A small alanine, set in a loop among hydrophobic neighbours, lies at the heart of this site on a PilZ domain-containing protein from a Gammaproteobacteria bacterium. The binder was a nanobody, numbered here sequentially along its chain, as is the target. All structures and outcomes below were predicted by computer, and none was measured.

Target: MTNFSDKPFREKRLFPRIVTQCQVLYRTPESKGWNVARLVDFSAIGMRIECDELLLLETPLSLQVKPCEDKVIPAISAEGRVVRCEPNADLRYEIACKLTKVSPA

Starting nanobody: DVQLVESGGGLVHPGGSLRLSCAASGRTSGISVMGWFRQAPGKDREFVAAIFLTVGIAYYADSVQGRFTISRDNDKNSVYLQMNSLKPEDTAVYYCAAKESYDDNFEPEEFDYWGRGTQVTVSS

Predicted structure:
């Protein structure tokens, strides 16, 4: 069992993933400011984002989901950590984060 | 300290519907998840449904999936359980529960606060 992708709620998804243009801002402890990523998908305890940099496993992240027209996800502030980082075809990275705290934005 | 108060239980015929409410009061700002459990006579307390309050995402036990819907009203610190297509095996005391921990572990031991329960009886 994995922590994020094997959740019972996920295997019963009517829509395994929502393609969206929602923007997510993220910071690591070493960041001087906010970095931009694209939201790939979201669950209550997890988030996948696509960004331009490699993030090491267990890196703590602060995340801010920006207001989004499709309203798939509310604007939120979250804390989490990297649990998976995989390169994709365009020299970008798909990052899976486990969320440990979520607050309204 | 957090108090949870359930309401809406009662007697209903098979196929009927009931809506349970749970109001939270006290120091509620730390609550991440609220949900419902039930306990039938002679059985262990079992998970029914939970909702993550900030994001509104819900999880259900297999036995109620498609028939029950949990929702929340964060302005009123309340959650609701709409129960449709009720069956005699849904007869139980239903408990509202809340926890501060932000995770998807829905074992009863993980919940910090509990209501006193409300009886739901489904009978001919």
């Amino acid at each position: 069992m994995t922590n994020f992708s094997d959740k019972p709620f996920r295997e019963k998804r009517l829509f395994p993933r929502i393609v969206t243009q929602c923007q997510v801002l993220y910071r690591t402890p070493e960041s001087k400011g906010w970095n931009v990523a694209r939201l790939v998908d979201f669950s209550a305890i997890g988030m996948r984002i696509e960004c331009d940099e490699l993030l090491l496993l267990e890196t703590p992240l602060s995340l801010q989901v920006k207001p989004c027209e499709d309203k798939v996800i509310p604007a939120i502030s979250a804390e989490g950590r990297v649990v998976r980082c995989e390169p994709n075809a365009d020299l970008r990275y798909e990052i899976a984060c486990k969320l440990t705290k979520v607050s309204p934005a | 300290d957090v108090q949870l108060v359930e309401s809406g239980g009662g007697l209903v015929h098979p196929g009927g519907s009931l809506r349970l409410s749970c109001a939270a009061s006290g120091r509620t700002s730390g609550i991440s998840v609220m949900g419902w459990f039930r306990q039938a006579p002679g059985k262990d307390r079992e998970f029914v449904a939970a909702i993550f309050l900030t994001v509104g995402i819900a999880y259900y036990a297999d036995s109620v999936q498609g028939r029950f819907t949990i929702s929340r009203d964060n302005d009123k610190n309340s959650v609701y359980l709409q129960m449709n297509s009720l069956k005699p095996e849904d007869t139980a005391v239903y408990y509202c529960a809340a926890k501060e921990s932000y995770d998807d572990n829905f074992e009863p031991e993980e919940f910090d606060y509990w209501g006193r329960g409300t009886q739901v009886t489904v009978s001919s």

The starting design, which served as the first running best, met the target through its CDR2 and CDR3 loops. Every replacement was made in the nanobody.

## Variant 1: positions 102 and 104

Glutamine went in place of Tyr102 and leucine in place of Asp104, both in CDR3. The tyrosine had hydrogen-bonded to the backbone of target Ala44 and lain against Ala44, Ile45, Leu99, Thr100 and Val102; the aspartate had touched Ile45. Predicted binding was greatly reduced. No reliable pose emerged, and either replacement could have been responsible.

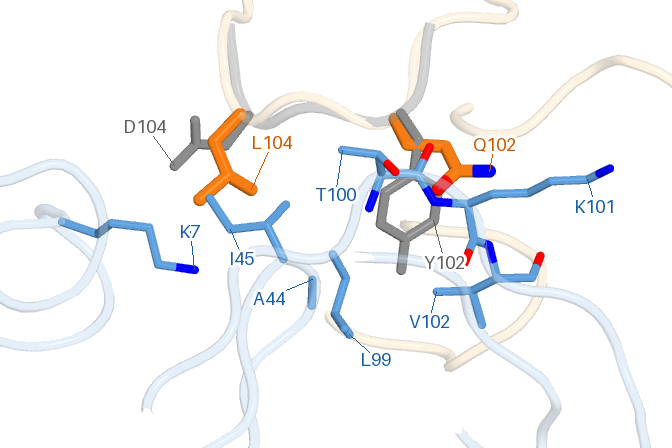
Gln102 and Leu104 are overlaid on the earlier pose near target Ala44 and Ile45, with old side chains gray, new ones orange and target residues blue. Only one of the repeated predictions is pictured each time, with dashes for its possible hydrogen bonds; the text goes by what most predictions agree on, which may be fewer bonds.

## Variant 2: positions 102 and 104

The same pair changed again, with glutamate in place of Tyr102 and arginine in place of Asp104. This variant came out far behind in the prediction, without a dependable pose. Charged side chains may have suited the greasy patch around target Ile45 poorly.

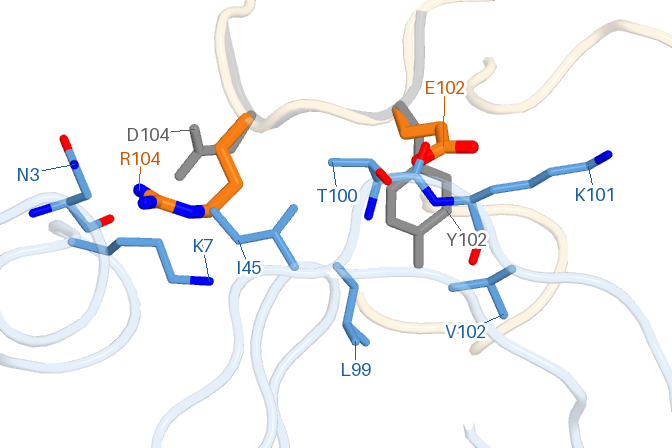
Glu102 and Arg104 are overlaid on the earlier pose near target Lys7, Ile45 and Leu99.

## Variant 3: position 57

Valine in place of Ile57 shortened a CDR2 side chain that had rested on target Phe42, Ser43 and Ala44. Predicted binding was reduced. The pose became uncertain, perhaps because valine offered less hydrophobic surface.

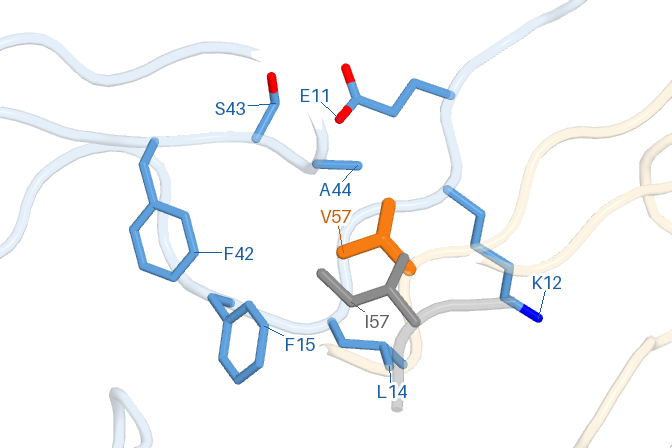
Valine in place of Ile57 is shown near target Phe42, Ser43 and Ala44.

## Variant 4: position 104

Tyrosine in place of Asp104 put an aromatic ring at the position touching target Ile45. The variant fell far behind in the prediction and had no convincing pose. Added bulk or lost charge might have explained it.

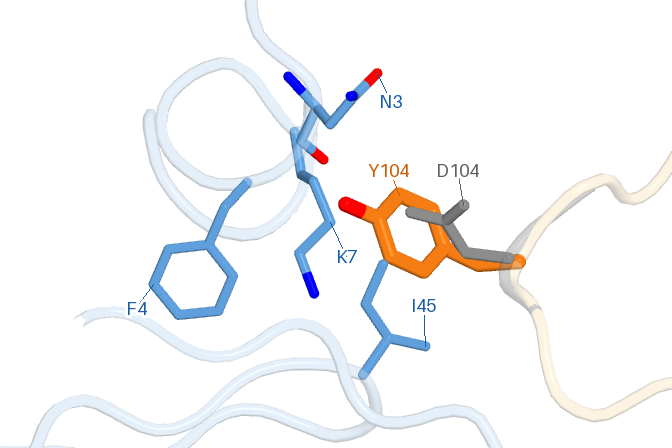
Tyr104 is overlaid on the earlier pose near target Lys7 and Ile45.

## Variant 5: positions 59 and 103

Threonine went in place of Tyr59 in CDR2, and tyrosine in place of Asp103 in CDR3. The old residues had only grazed target Ala44 and Ile45, respectively. Predicted binding was sharply reduced. The model found no trustworthy pose, and such faint contacts did not explain why.

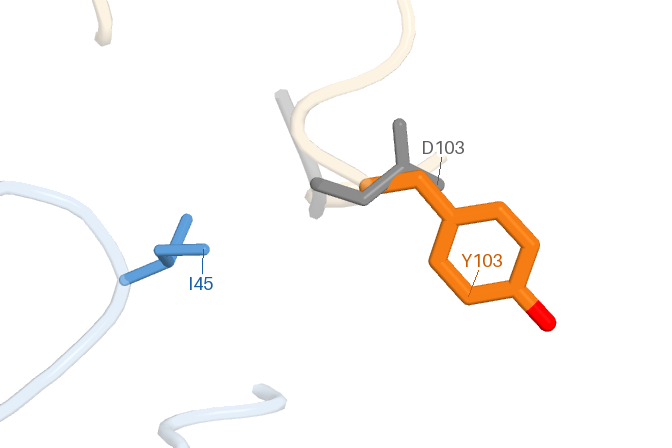
Tyrosine in place of Asp103 is overlaid on the earlier pose beside target Ile45.

## Variant 6: position 104

Asparagine in place of Asp104 kept the shape beside target Ile45 but removed the charge. Predicted binding was greatly reduced, and the pose was unresolved. Taken with variant 4, this suggested that the carboxylate itself mattered, possibly by steadying CDR3 or complementing positive charge on the target.

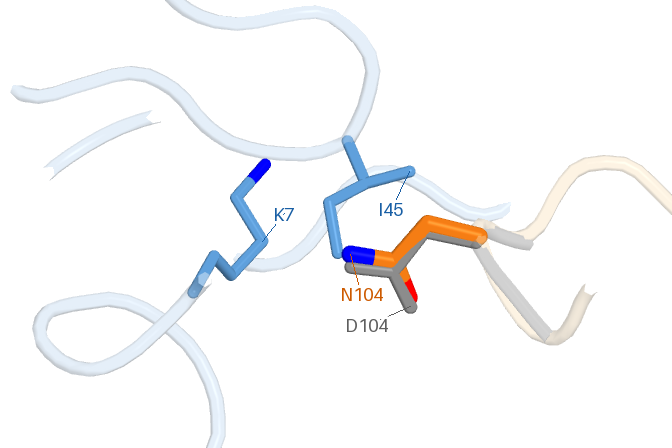
Asn104 is overlaid on the earlier pose near target Lys7 and Ile45.

## Variant 7: position 59

Aspartate was tried in place of Tyr59, which had just brushed target Ala44. This variant came out ahead in the prediction and became the running best. The pose shifted: Asp59 formed a salt bridge with target Arg13 and leaned on Phe15, while the nanobody's Ile57 left Ser43. Trading a marginal contact for a charge pair probably accounted for the gain.

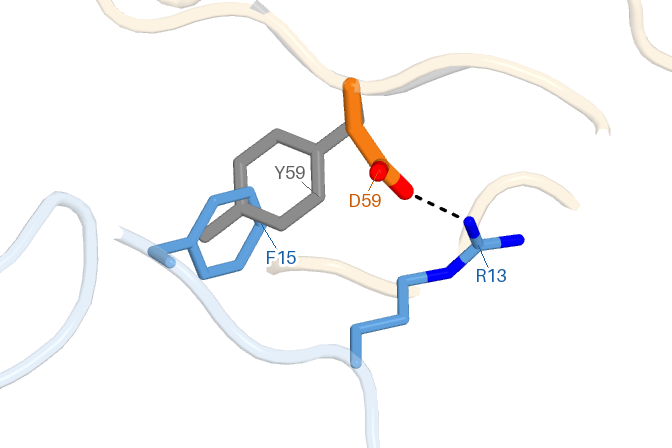
Aspartate in place of Tyr59 is shown with target Arg13 and Phe15, the old binder laid onto the new pose.

## Variant 8: position 57

Valine in place of Ile57 was tried on the new running best, where the isoleucine touched target Phe15 and Ala44. Predicted binding was greatly reduced. Valine kept both partners, and the nanobody's Val55 gained Ala44, so the contacts did not account for the drop. Isoleucine's extra carbon may simply have filled the space better.

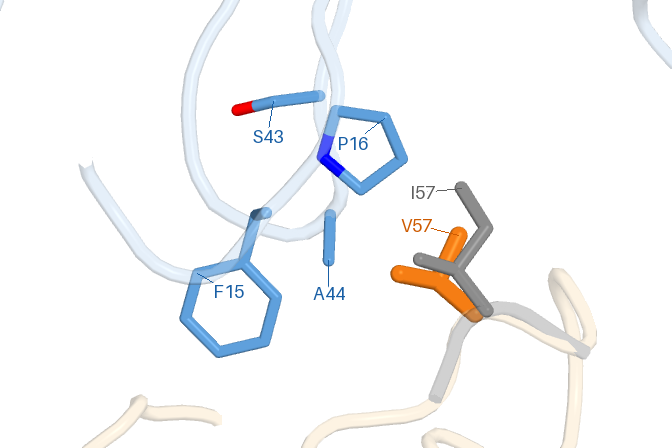
Valine in place of Ile57 is shown near target Phe15 and Ala44.

## Variant 9: positions 102 and 104

Threonine went in place of Tyr102 and proline in place of Asp104. The tyrosine's contacts now included target Lys101, while the aspartate touched Arg13, Phe15 and Ile45 and made a backbone hydrogen bond to Arg13. The variant finished far behind in the prediction, with no settled pose. Threonine lacks the ring's reach and proline constrains the backbone, so either could have interfered.

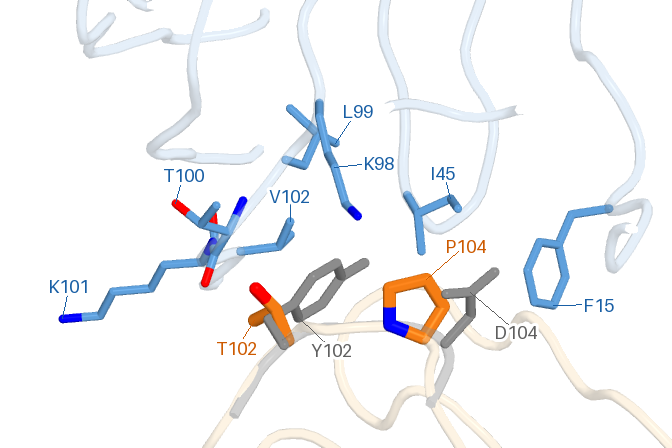
Thr102 and Pro104 are overlaid on the earlier pose near target Phe15, Ile45 and Leu99.

## Variant 10: positions 102 and 105

Arginine in place of Tyr102, the ring between target Ala44 and Val102, came with glutamine in place of Asn105, which had no lasting target contact. Predicted binding was heavily reduced, leaving no reliable pose. Losing the ring was the likelier cause, though neither replacement was tested alone.

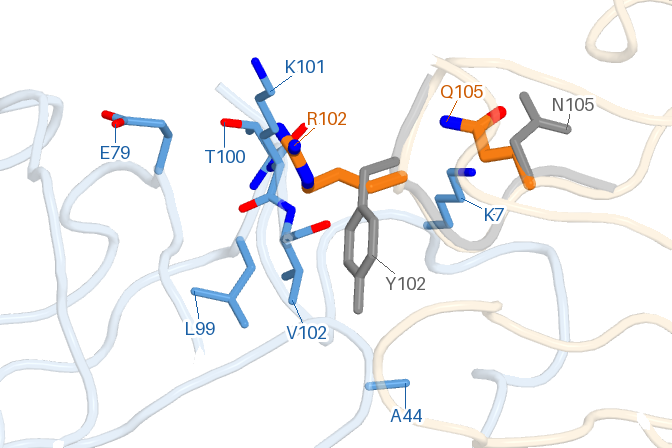
Arg102 and Gln105 are overlaid on the earlier pose near target Ala44, Leu99 and Lys101.

## Variant 11: positions 55 and 106

Leucine went in place of Val55 in CDR2, and tryptophan in place of Phe106 in CDR3. The valine had touched target Phe42, and the phenylalanine Arg13. Predicted binding was improved, and both replacements entered the running best. Leu55 reached target Pro74 and Ile76, Trp106 only skimmed Phe15, and the nanobody's Tyr60 gained a backbone hydrogen bond to Arg13. Leucine's longer hydrophobic reach may have helped, but the credit could not be divided.

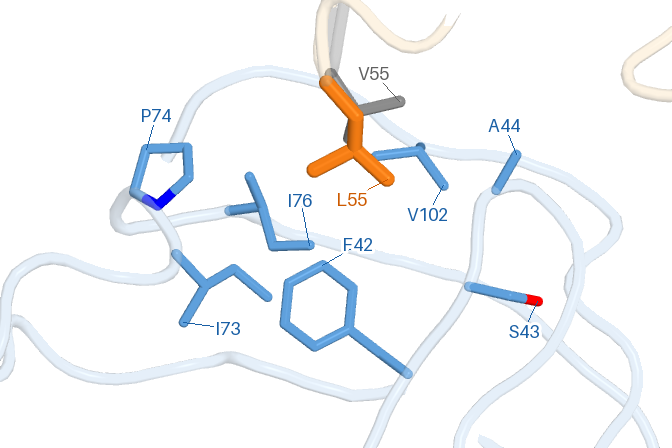
Leucine in place of Val55 is shown near target Phe42, Pro74 and Ile76.

## Variant 12: position 59

Histidine in place of Asp59 exchanged the residue that paired with target Arg13 and touched Phe15. The variant came out far behind in the prediction. Its pose was uncertain, plausibly because histidine, like the original tyrosine, offered the arginine no negative charge.

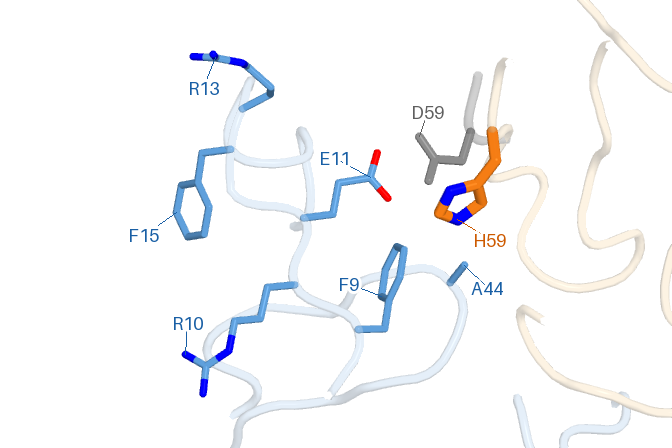
Histidine in place of Asp59 is shown near target Arg13 and Phe15.

## Variant 13: positions 55 and 102

Phenylalanine in place of Leu55, which lay against target Pro74 and Ile76, was combined with threonine in place of Tyr102, the partner of Ala44's backbone. Predicted binding was greatly reduced, with no credible pose. Because the tyrosine was also lost, this said little about phenylalanine at position 55.

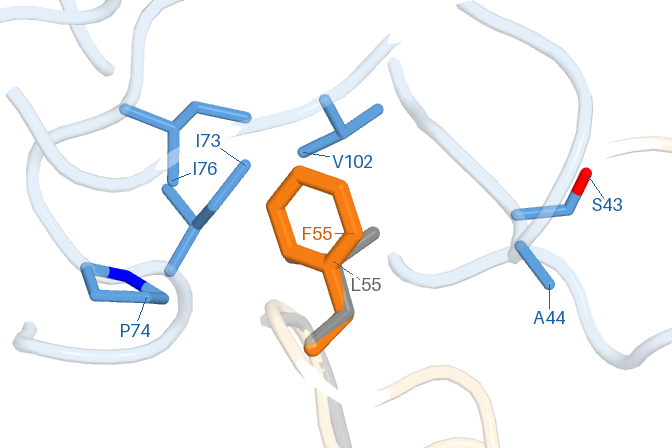
Phenylalanine in place of Leu55 is overlaid on the earlier pose near target Ile73, Pro74 and Ile76.

## Variant 14: position 33

Isoleucine in place of Val33 enlarged a CDR1 residue that had no persistent target contact. Predicted binding was improved, making this the running best. Ile33 made no persistent contact either, so any benefit was presumably indirect, perhaps through support of the binding loops.

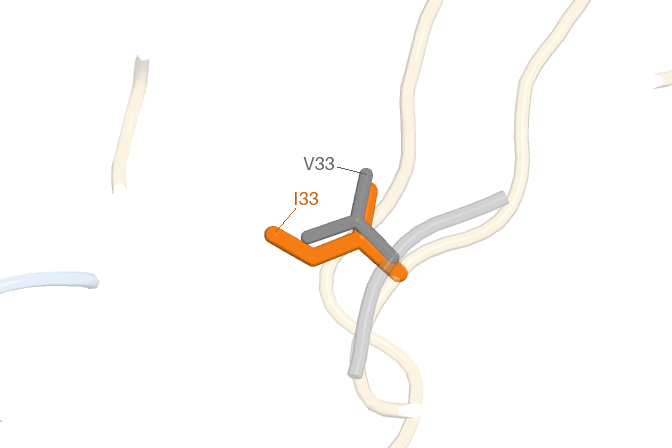
Isoleucine in place of Val33 is shown, with no target residue close enough to draw.

## Variant 15: position 54

Valine in place of Thr54 swapped a hydroxyl for a methyl in CDR2. The threonine had touched target Val102, Ser103 and Pro104 and hydrogen-bonded to Val102's backbone. The variant came out behind in the prediction. Valine kept those neighbours but not the bond. The pose shifted, with the nanobody's Ile57 gaining Leu14, Phe52 losing Phe15 and Asp59 losing its salt bridge. The hydroxyl had probably helped hold the loop in register.

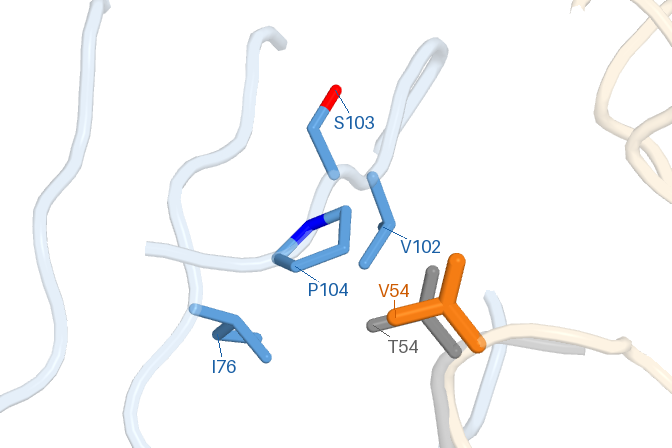
Valine in place of Thr54 is shown beside target Val102, Ser103 and Pro104.

## Variant 16: position 31

Threonine in place of Ile31 made a CDR1 position with no regular target contact more polar. Predicted binding was reduced. Thr31 also stayed clear, but the nanobody's Tyr102 lost target Ile45 while Leu55 gained Phe42, suggesting an indirect effect on the loops.

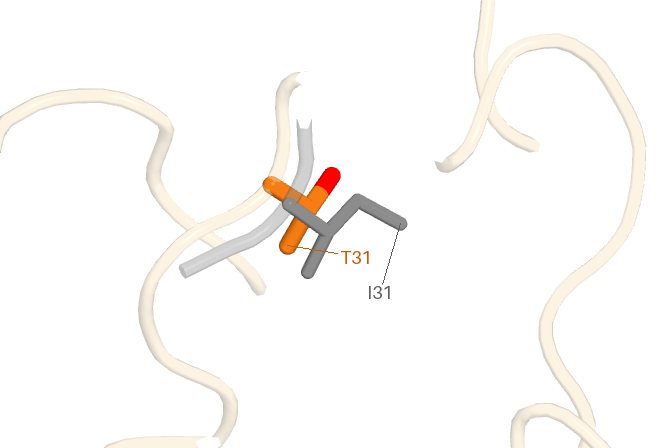
Threonine in place of Ile31 is shown, with no target residue close enough to draw.

## Variant 17: position 102

Valine alone went in place of Tyr102, which still bonded to target Ala44 and covered Ile45 and Leu99 through Val102. Predicted binding was greatly reduced, and no dependable pose remained. This isolated the tyrosine's importance: a small hydrophobic group apparently could not supply its broad packing and hydrogen bond.

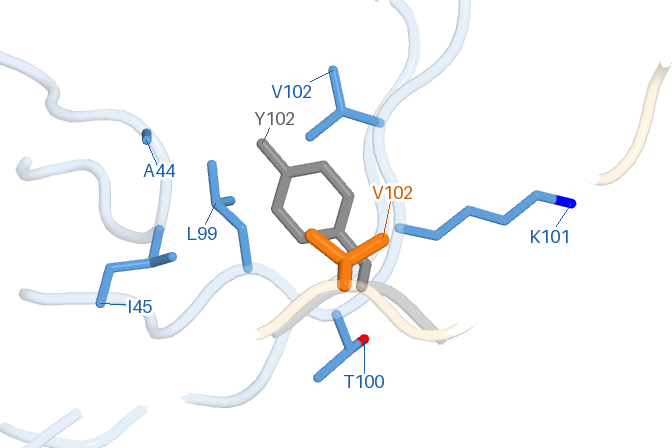
Valine in place of Tyr102 is overlaid on the earlier pose near target Ala44, Ile45 and Leu99.

## The resulting design

Variant 14 was the best overall, carrying Ile33, Leu55, Asp59 and Trp106. It came out far ahead of the start in the prediction, with a confidently modelled interface.

Final nanobody: DVQLVESGGGLVHPGGSLRLSCAASGRTSGISIMGWFRQAPGKDREFVAAIFLTLGIADYADSVQGRFTISRDNDKNSVYLQMNSLKPEDTAVYYCAAKESYDDNWEPEEFDYWGRGTQVTVSS

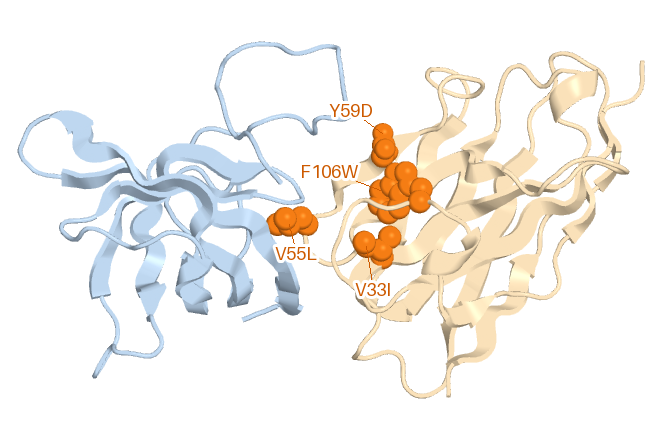
The final complex is shown with the target pale blue, the nanobody pale orange and the changed side chains as orange spheres.

The predictions favored hydrophobic cover for target Ala44 from the nanobody's Phe52, Leu55 and Ile57, with leucine extending to Ile73, Pro74 and Ile76. Around that core they favored tyrosine at 102, spanning Ile45 and the Leu99 strand while bonding to Ala44's backbone; threonine at 54, bonding to target Val102's backbone; and aspartate at 59, pairing with Arg13. They also preferred aspartate at 104, beside Phe15 and Ile45, and isoleucine at 31 and 33, away from the target.

By the same predictions, the things to avoid were losing the ring at 102, the hydroxyl at 54 or the negative charge at 59 or 104, and shortening Ile57.